Side-chain replacements in a nanobody against the RecR Toprim domain

The target was the Toprim domain of recombination protein RecR from Coxiella burnetii.

Target sequence: TLLCVVESPADVVAIEQTQIYSGRYFVLHGHLSPLDGIGPQEIGIPALLDRLRNETIKELIIATNATMEGKATAHYVANHIDHTKIKCSRIAHGVP

Starting nanobody sequence: EVQLVESGGGLVQAGGSLRLFCAASGFTGSFYIMAWLRQAPGKRREWVAMISLGGSTKYADSVKDRFTISRDNAKNTVSLQMNSLKPEDTAIYFCAALSPYSDSGGEIEAHWGQGTQVTVSS

Structure prediction before any mutation:
């Protein structure tokens, strides 16, 4: 019912250490970077959105990094989900 | 069912060394990340060291140059060599491993061991 979106597998360990989240993670392959030519398809956002369409996820926690790129990624994901079906929240954390 | 079992903890004097081991069972694939975390009484759990499938390592500043993480991918084991131990290293040490949740990719599940006590006396 809960899914947490992060930019990399190392970010999962950072969140696990807080002991406040016990759900599963969806790991993107990085973040949006238009100057580097890295768009939604390259980091796996379509697969995330497909996973969300089956309605088993009721809350999405977007935990991309507190960088400019992480904020952009979070905004893109949030703008492409159905907020009438999924509660979306944002956790910003520092880059390790 | 994935199970992680830690071993190698114990009592050691300051300046001493210990080697922790963690073995995984119930999983035949490869873990993306294997890691050690620790928790001292009354404190939050903190990551200590992690190692990727490809062998890239990362350490918390407090243990850098004293601890070395390594893994054996064929056996799904991870170890932590702890040298120059200090009383502040006293904690329960937990093994953690990140696996794919399904074959379709994208989703990751974290697994935890029960922990092994390390006590460093002065």
């Amino acid at each position: 019912t809960l899914l947490c979106v992060v930019e990399s597998p190392a970010d999962v360990v950072a969140i696990e250490q807080t002991q406040i989240y016990s759900g599963r993670y969806f790991v993107l392959h990085g973040h949006l970077s238009p100057l580097d030519g890295i768009g939604p398809q390259e980091i796996g956002i379509p697969a995330l959105l497909d996973r969300l369409r089956n309605e088993t996820i009721k809350e999405l926690i977007i935990a991309t990094n507190a960088t400019m790129e992480g904020k952009a990624t979070a905004h893109y994901v949030a703008n492409h989900i159905d907020h009438t079906k999924i509660k979306c929240s944002r956790i910003a954390h520092g880059v390790p | 069912e994935v199970q992680l079992v830690e071993s190698g903890g114990g009592l050691v004097q300051a300046g001493g060394s210990l080697r922790l081991f963690c073995a995984a069972s119930g999983f035949t694939g490869s873990f993306y990340i294997m890691a050690w975390l620790r928790q001292a009484p009354g404190k939050r759990r903190e990551w200590v060291a992690m190692i990727s499938l490809g062998g890239s390592t990362k350490y918390a500043d407090s243990v850098k140059d004293r601890f070395t993480i390594s893994r054996d991918n064929a056996k799904n084991t991870v170890s932590l060599q702890m040298n120059s131990l200090k009383p502040e290293d006293t904690a329960i040490y937990f093994c953690a491993a990140l696996s794919p949740y399904s074959d379709s990719g994208g989703e990751i599940e974290a697994h935890w061991g029960q922990g092994t006590q390390v006590t460093v006396s002065s």

All structures and binding outcomes here were computed rather than measured, so experiments might show something different.

The first mutant carried L98M in the binder's CDR3 (residues are numbered sequentially along each chain). The starting design could not be placed reliably on the target, so none of its residues had assignable contacts. The L98M variant was predicted to be a weaker binder than the start. It also lacked a dependable pose, leaving no structural explanation, and the start remained the best design so far.

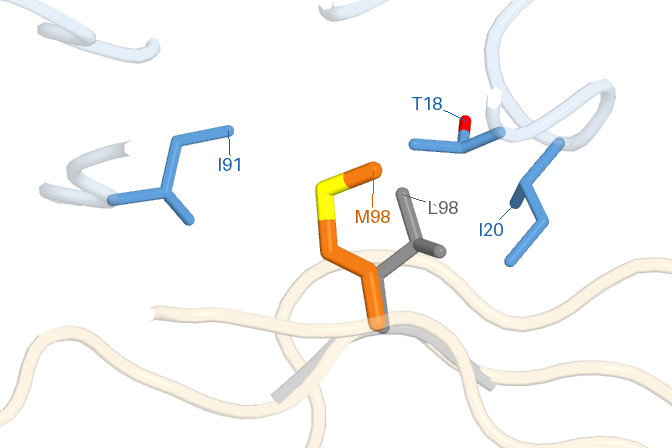
L98M near target T18, I20 and I91, with the old binder laid onto the new pose, the old side chain in gray, the new one in orange and target residues in blue. In every panel, a dashed line is a polar contact in that particular model; the text counts only contacts that most of the models share.

M50W exchanged a flexible CDR2 methionine for a large, rigid tryptophan. Following this replacement, the modelled complex showed impaired binding. The ring may have been too bulky, but the pose was too uncertain to show this.

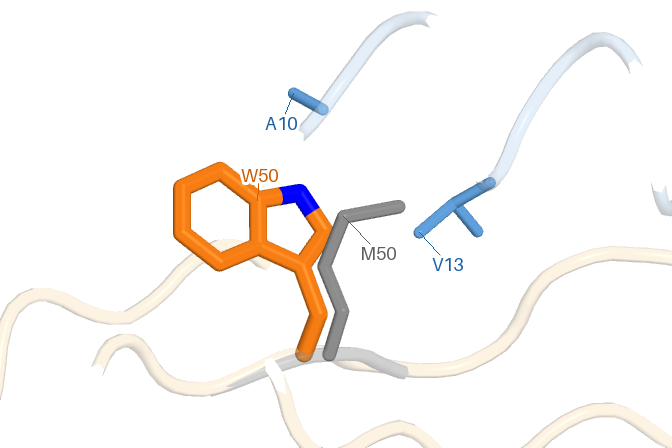
M50W beside target A10 and V13.

M50F/G106L put a smaller aromatic ring at the same position and gave CDR3 a leucine in place of a glycine. The predicted interface was plausibly less stable than that of the start. No clear binding mode emerged, and the effects of the two replacements could not be separated.

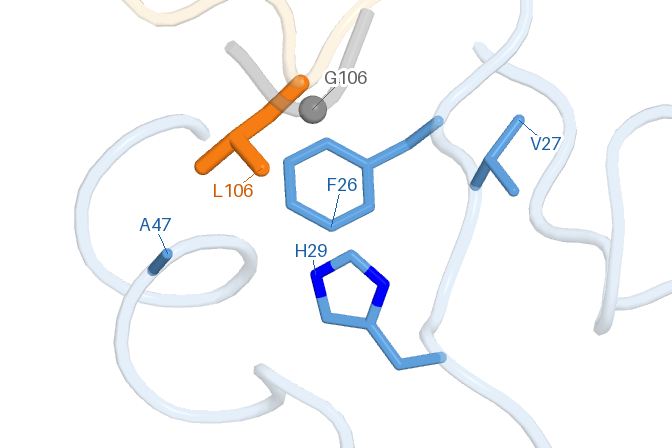
G106L with target F26, V27, H29 and A47.

G106A added only a methyl group to that CDR3 glycine. Relative to the best design so far, the mutant was predicted to bind about the same. Its placement remained unresolved, and the alanine was not carried forward.

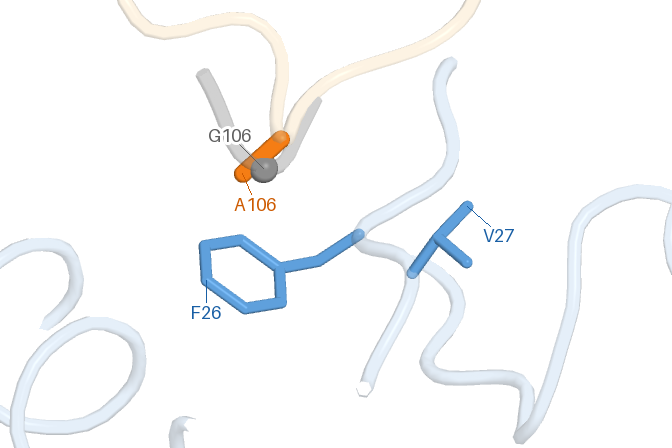
G106A near target F26 and V27.

L98Y replaced the CDR3 leucine with a larger, partly polar aromatic residue. The variant's computed affinity for the target decreased. There were no trustworthy contacts to explain why, although leucine had now fared better than both methionine and tyrosine.

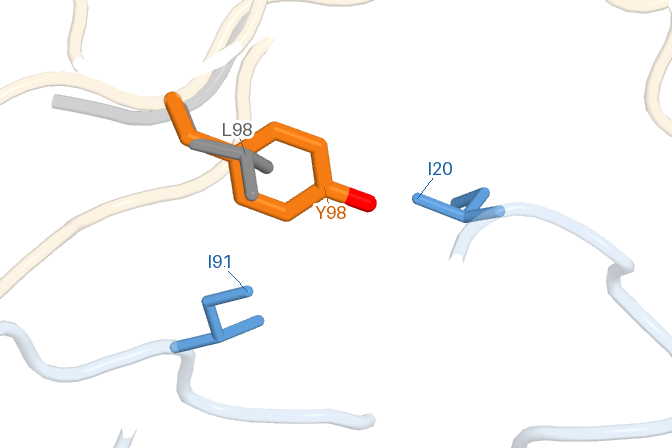
L98Y near target I20 and I91, with the old binder superimposed on the new pose.

K58P exchanged a positively charged CDR2 lysine for proline. This variant was predicted to be a weaker binder than the start, again without a settled pose. Proline restricts the backbone and lacks an amide hydrogen, so it may have disturbed the nanobody's own structure.

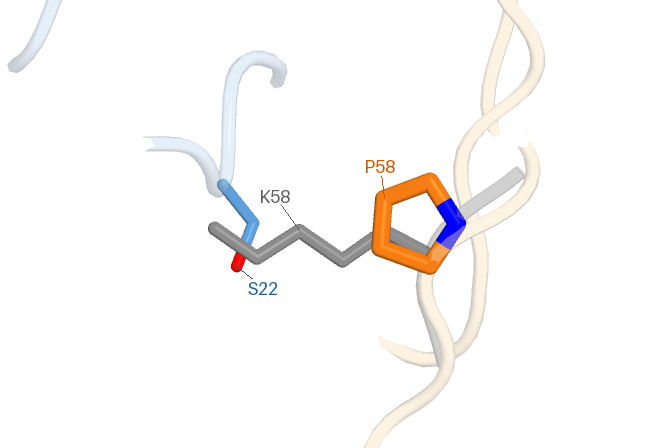
K58P near target S22, with the old binder overlaid on the new pose.

A35V/E107Q enlarged a CDR1 alanine and removed a negative charge from CDR3. Following these replacements, the complex showed impaired binding in the prediction. The binder's position was still uncertain, and neither change could be singled out.

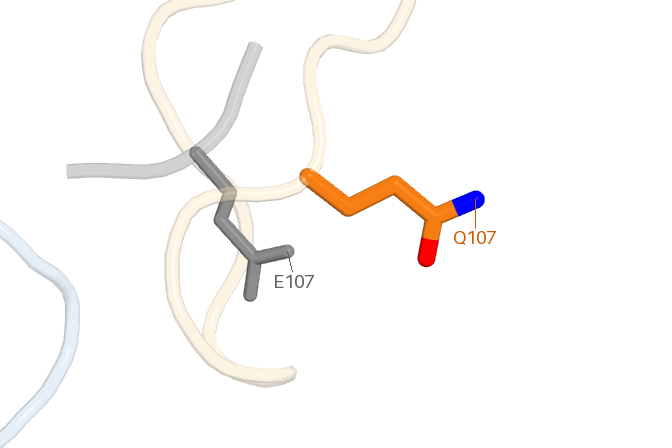
E107Q with the old binder laid onto the new pose and no target residue close enough to draw.

A35M placed a long, flexible side chain at the same CDR1 position. The modelled interface was plausibly less stable than that of the start, and it yielded no reliable contacts. Both mutants that enlarged A35 had lost ground, which might reflect limited room there.

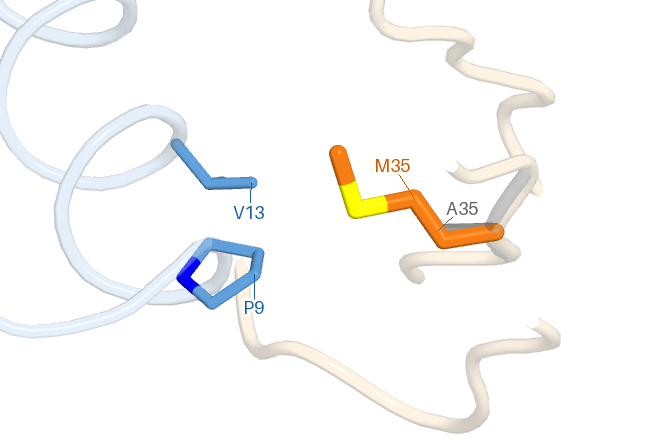
A35M near target P9 and V13, with the old binder superimposed on the new pose.

G105E/G106Y replaced two adjacent CDR3 glycines, whose contacts were unknown, with glutamate and tyrosine. Relative to the start, this mutant was predicted to bind far better, and it became the best design so far. The nanobody now adopted a defined pose. Its E105 lay against target H29 and formed a hydrogen bond with it. Binder Y106 packed among target F26, H29, G44 and A47, while its backbone hydrogen-bonded to the backbone of target V27.

Replacing two glycines probably made the loop less floppy, while the tyrosine supplied a broad surface to cover the target beside one of its strands. Because the replacements came together, neither could take sole credit. Both were carried forward.

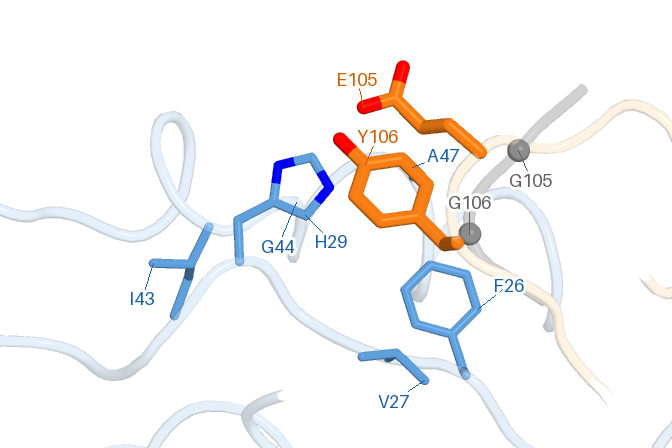
G105E/G106Y with target F26, V27, H29, I43, G44 and A47.

M50Y/Y101E altered two contacts in this pose. Binder M50 had rested on A10 and V13 of a target helix, and Y101 in CDR3 had packed against and hydrogen-bonded to target R24. The variant's predicted affinity decreased sharply, and the defined pose was lost. Tyrosine may have fitted the small hydrophobic patch poorly, consistent with the earlier mutants bearing rings at position 50. Alternatively, glutamate may have been a poor substitute for a ring against the arginine, despite its complementary charge.

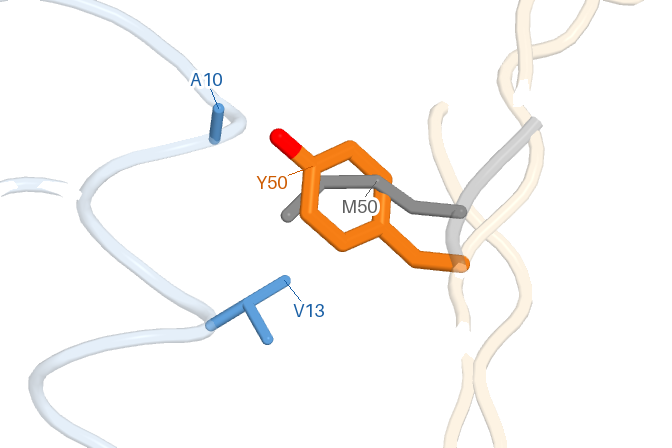
M50Y beside target A10 and V13.

I108V shortened a CDR3 side chain by one carbon. Binder I108 had touched target V27 and made a backbone-to-backbone hydrogen bond with target Y25. The variant was predicted to be a stronger binder than the best design so far, and V108 was carried forward alongside E105 and Y106. Valine kept the same interactions, so the contacts did not explain the gain. Both residues are β-branched and suit an extended backbone, and the smaller one may simply have fitted more easily against the target strand.

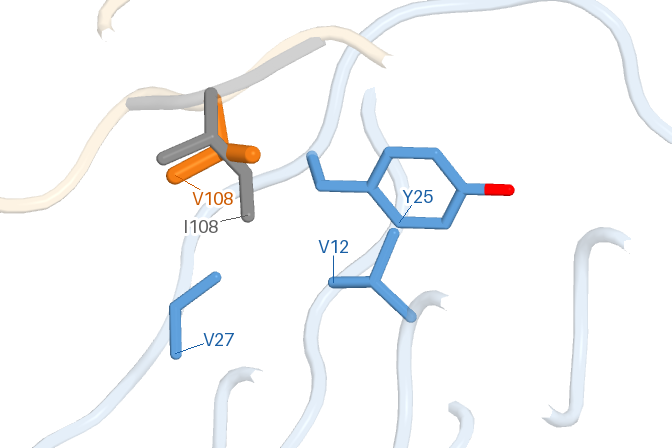
I108V with target V12, Y25 and V27.

Y101W/Y106L replaced two CDR3 tyrosines. Binder Y101 had leaned on target R24, while Y106 had contacted target F26, H29, G44 and A47 and bonded through its backbone to V27. Following these replacements, the modelled complex showed greatly impaired binding and no longer had a reliable pose. A bulkier ring at 101, the missing ring at 106, or both could have been responsible.

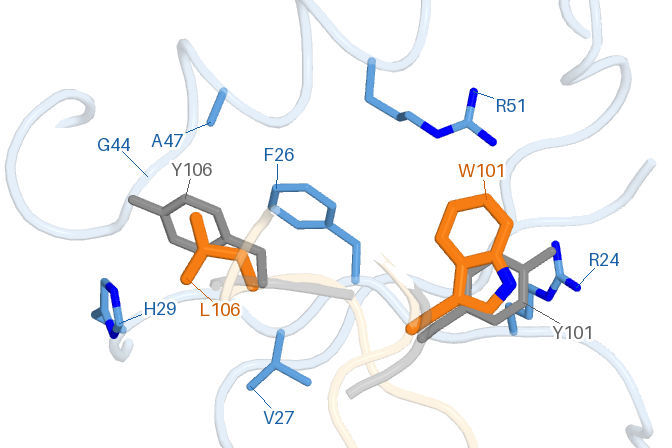
Y101W/Y106L with target R24, F26, V27, H29, G44, A47 and R51.

Y101E/A110N changed the binder tyrosine that touched target R24 and the CDR3 alanine that touched target E16. The predicted interface was plausibly far less stable than that of the best design so far, and the binder could not be positioned with confidence. Both mutants containing Y101E had now fared badly, suggesting that opposite charge was no substitute for aromatic packing. However, Y101E was never tested alone, and asparagine might also have crowded position 110.

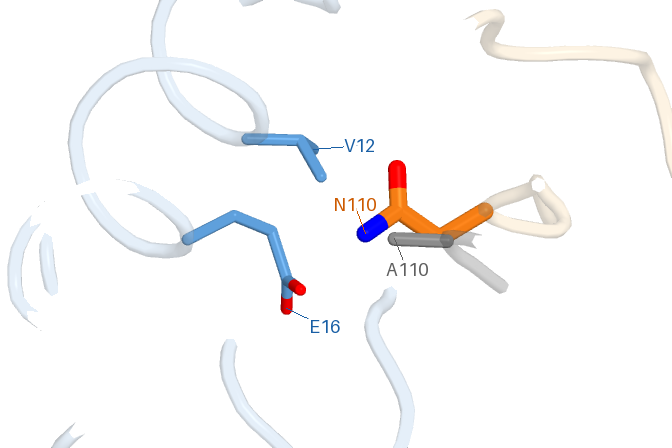
A110N near target V12 and E16.

Y106L was then made alone, removing the ring that had touched target F26, H29, G44 and A47. Relative to the best design so far, the mutant was expected to bind far worse. Leucine kept the backbone hydrogen bond to target V27 and lay against F26, V27 and H29, but it did not reach G44 or A47. Nearby, binder E105 lost its packing against target H29, and binder E107 lost contact with target F26 while gaining one with L3.

The reach and flat shape of tyrosine therefore seemed to matter, both for covering the target and for positioning neighboring residues. This replacement was enough for a large predicted loss without Y101W.

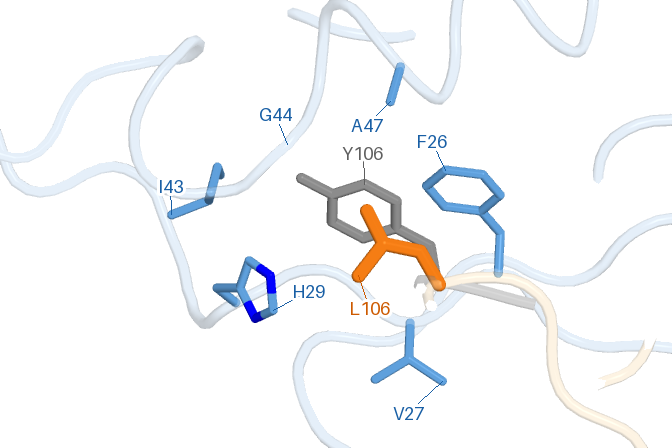
Y106L with target F26, V27, H29, I43, G44 and A47.

P100I/V108I replaced a CDR3 proline that had no persistent target contact and restored isoleucine where binder V108 had engaged target Y25 and V27. The variant's computed affinity decreased greatly, and its pose became uncertain. Returning to isoleucine presumably gave back the earlier gain. Yet the otherwise identical design with P100 and I108 had held a defined pose, which pointed to P100I as the reason the pose was lost. Proline may have kept the loop in a shape suited to the target.

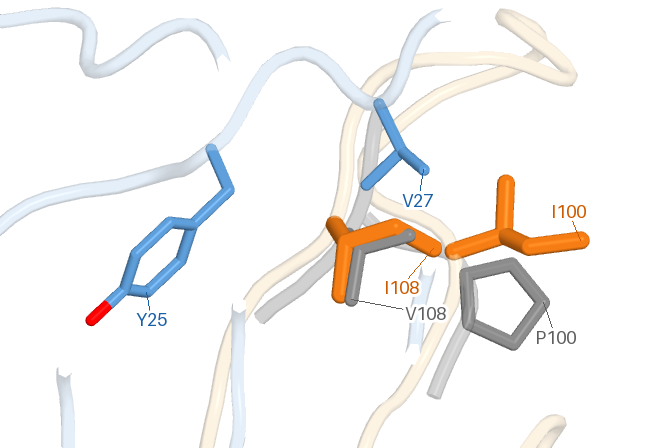
P100I/V108I with target Y25 and V27.

A110L enlarged the CDR3 alanine that sat against target E16. This variant was predicted to be a far weaker binder than the best design so far. Leucine still touched E16, and binder W47 gained packing against target Q17, so the contacts alone did not account for the loss. A larger nonpolar group may have crowded the charged glutamate or shielded it from water.

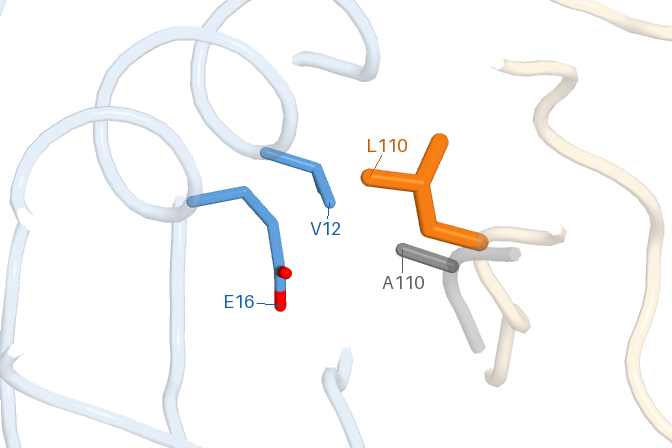
A110L near target V12 and E16.

The best design overall was G105E/G106Y/I108V. It was predicted to bind far better than the start, and its interface was modelled with moderate confidence.

Final nanobody sequence: EVQLVESGGGLVQAGGSLRLFCAASGFTGSFYIMAWLRQAPGKRREWVAMISLGGSTKYADSVKDRFTISRDNAKNTVSLQMNSLKPEDTAIYFCAALSPYSDSEYEVEAHWGQGTQVTVSS

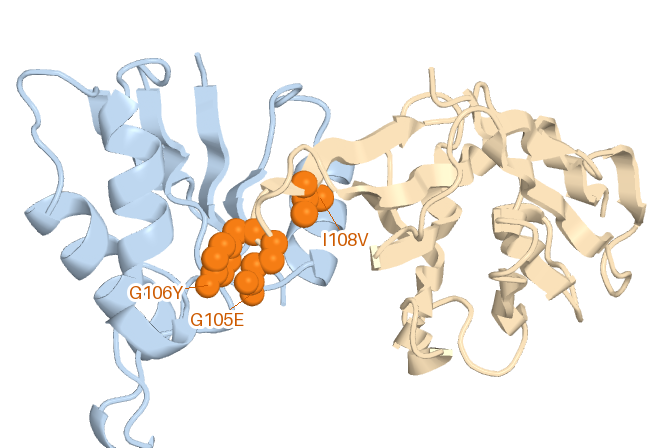
The whole final complex, with the target in pale blue, the binder in pale orange and the side chains that differ from the start as orange spheres.

The predictions favored a binder whose CDR3 ran along the target's Y25–V27 strand, held by backbone hydrogen bonds from binder positions 106 and 108. Tyrosine was preferred at 106, where it reached target G44 and A47, and valine was preferred to isoleucine at 108. Glutamates flanked these positions, with binder E105 hydrogen-bonding to target H29, and binder E107 and E109 forming salt bridges with target R51 and R24, respectively. Their individual contributions were not isolated, nor was that of binder Y101 against R24.

A mostly hydrophobic binder surface covered the target's helical face. Binder I33, L37, M50 and L98 together met target P9, A10, V12, V13 and Q17, and the small binder A110 sat against target E16. The nanobody framework added hydrogen bonds from W112 to target E16 and from the W47 backbone to target Q17, while its R45 rested on target Q19.

The clearest things to avoid were leucine at binder position 106 or 110 and, by inference, the loss of P100. On weaker evidence from paired replacements or uncertain poses, the predictions also disfavored aromatic rings at 50, larger residues at 35, proline at 58 and the replacements tried for L98 and Y101. Overall, they favored a conformationally restrained CDR3 with tyrosine at 106, compact side chains at 108 and 110, and acidic residues facing the target's histidine and arginines.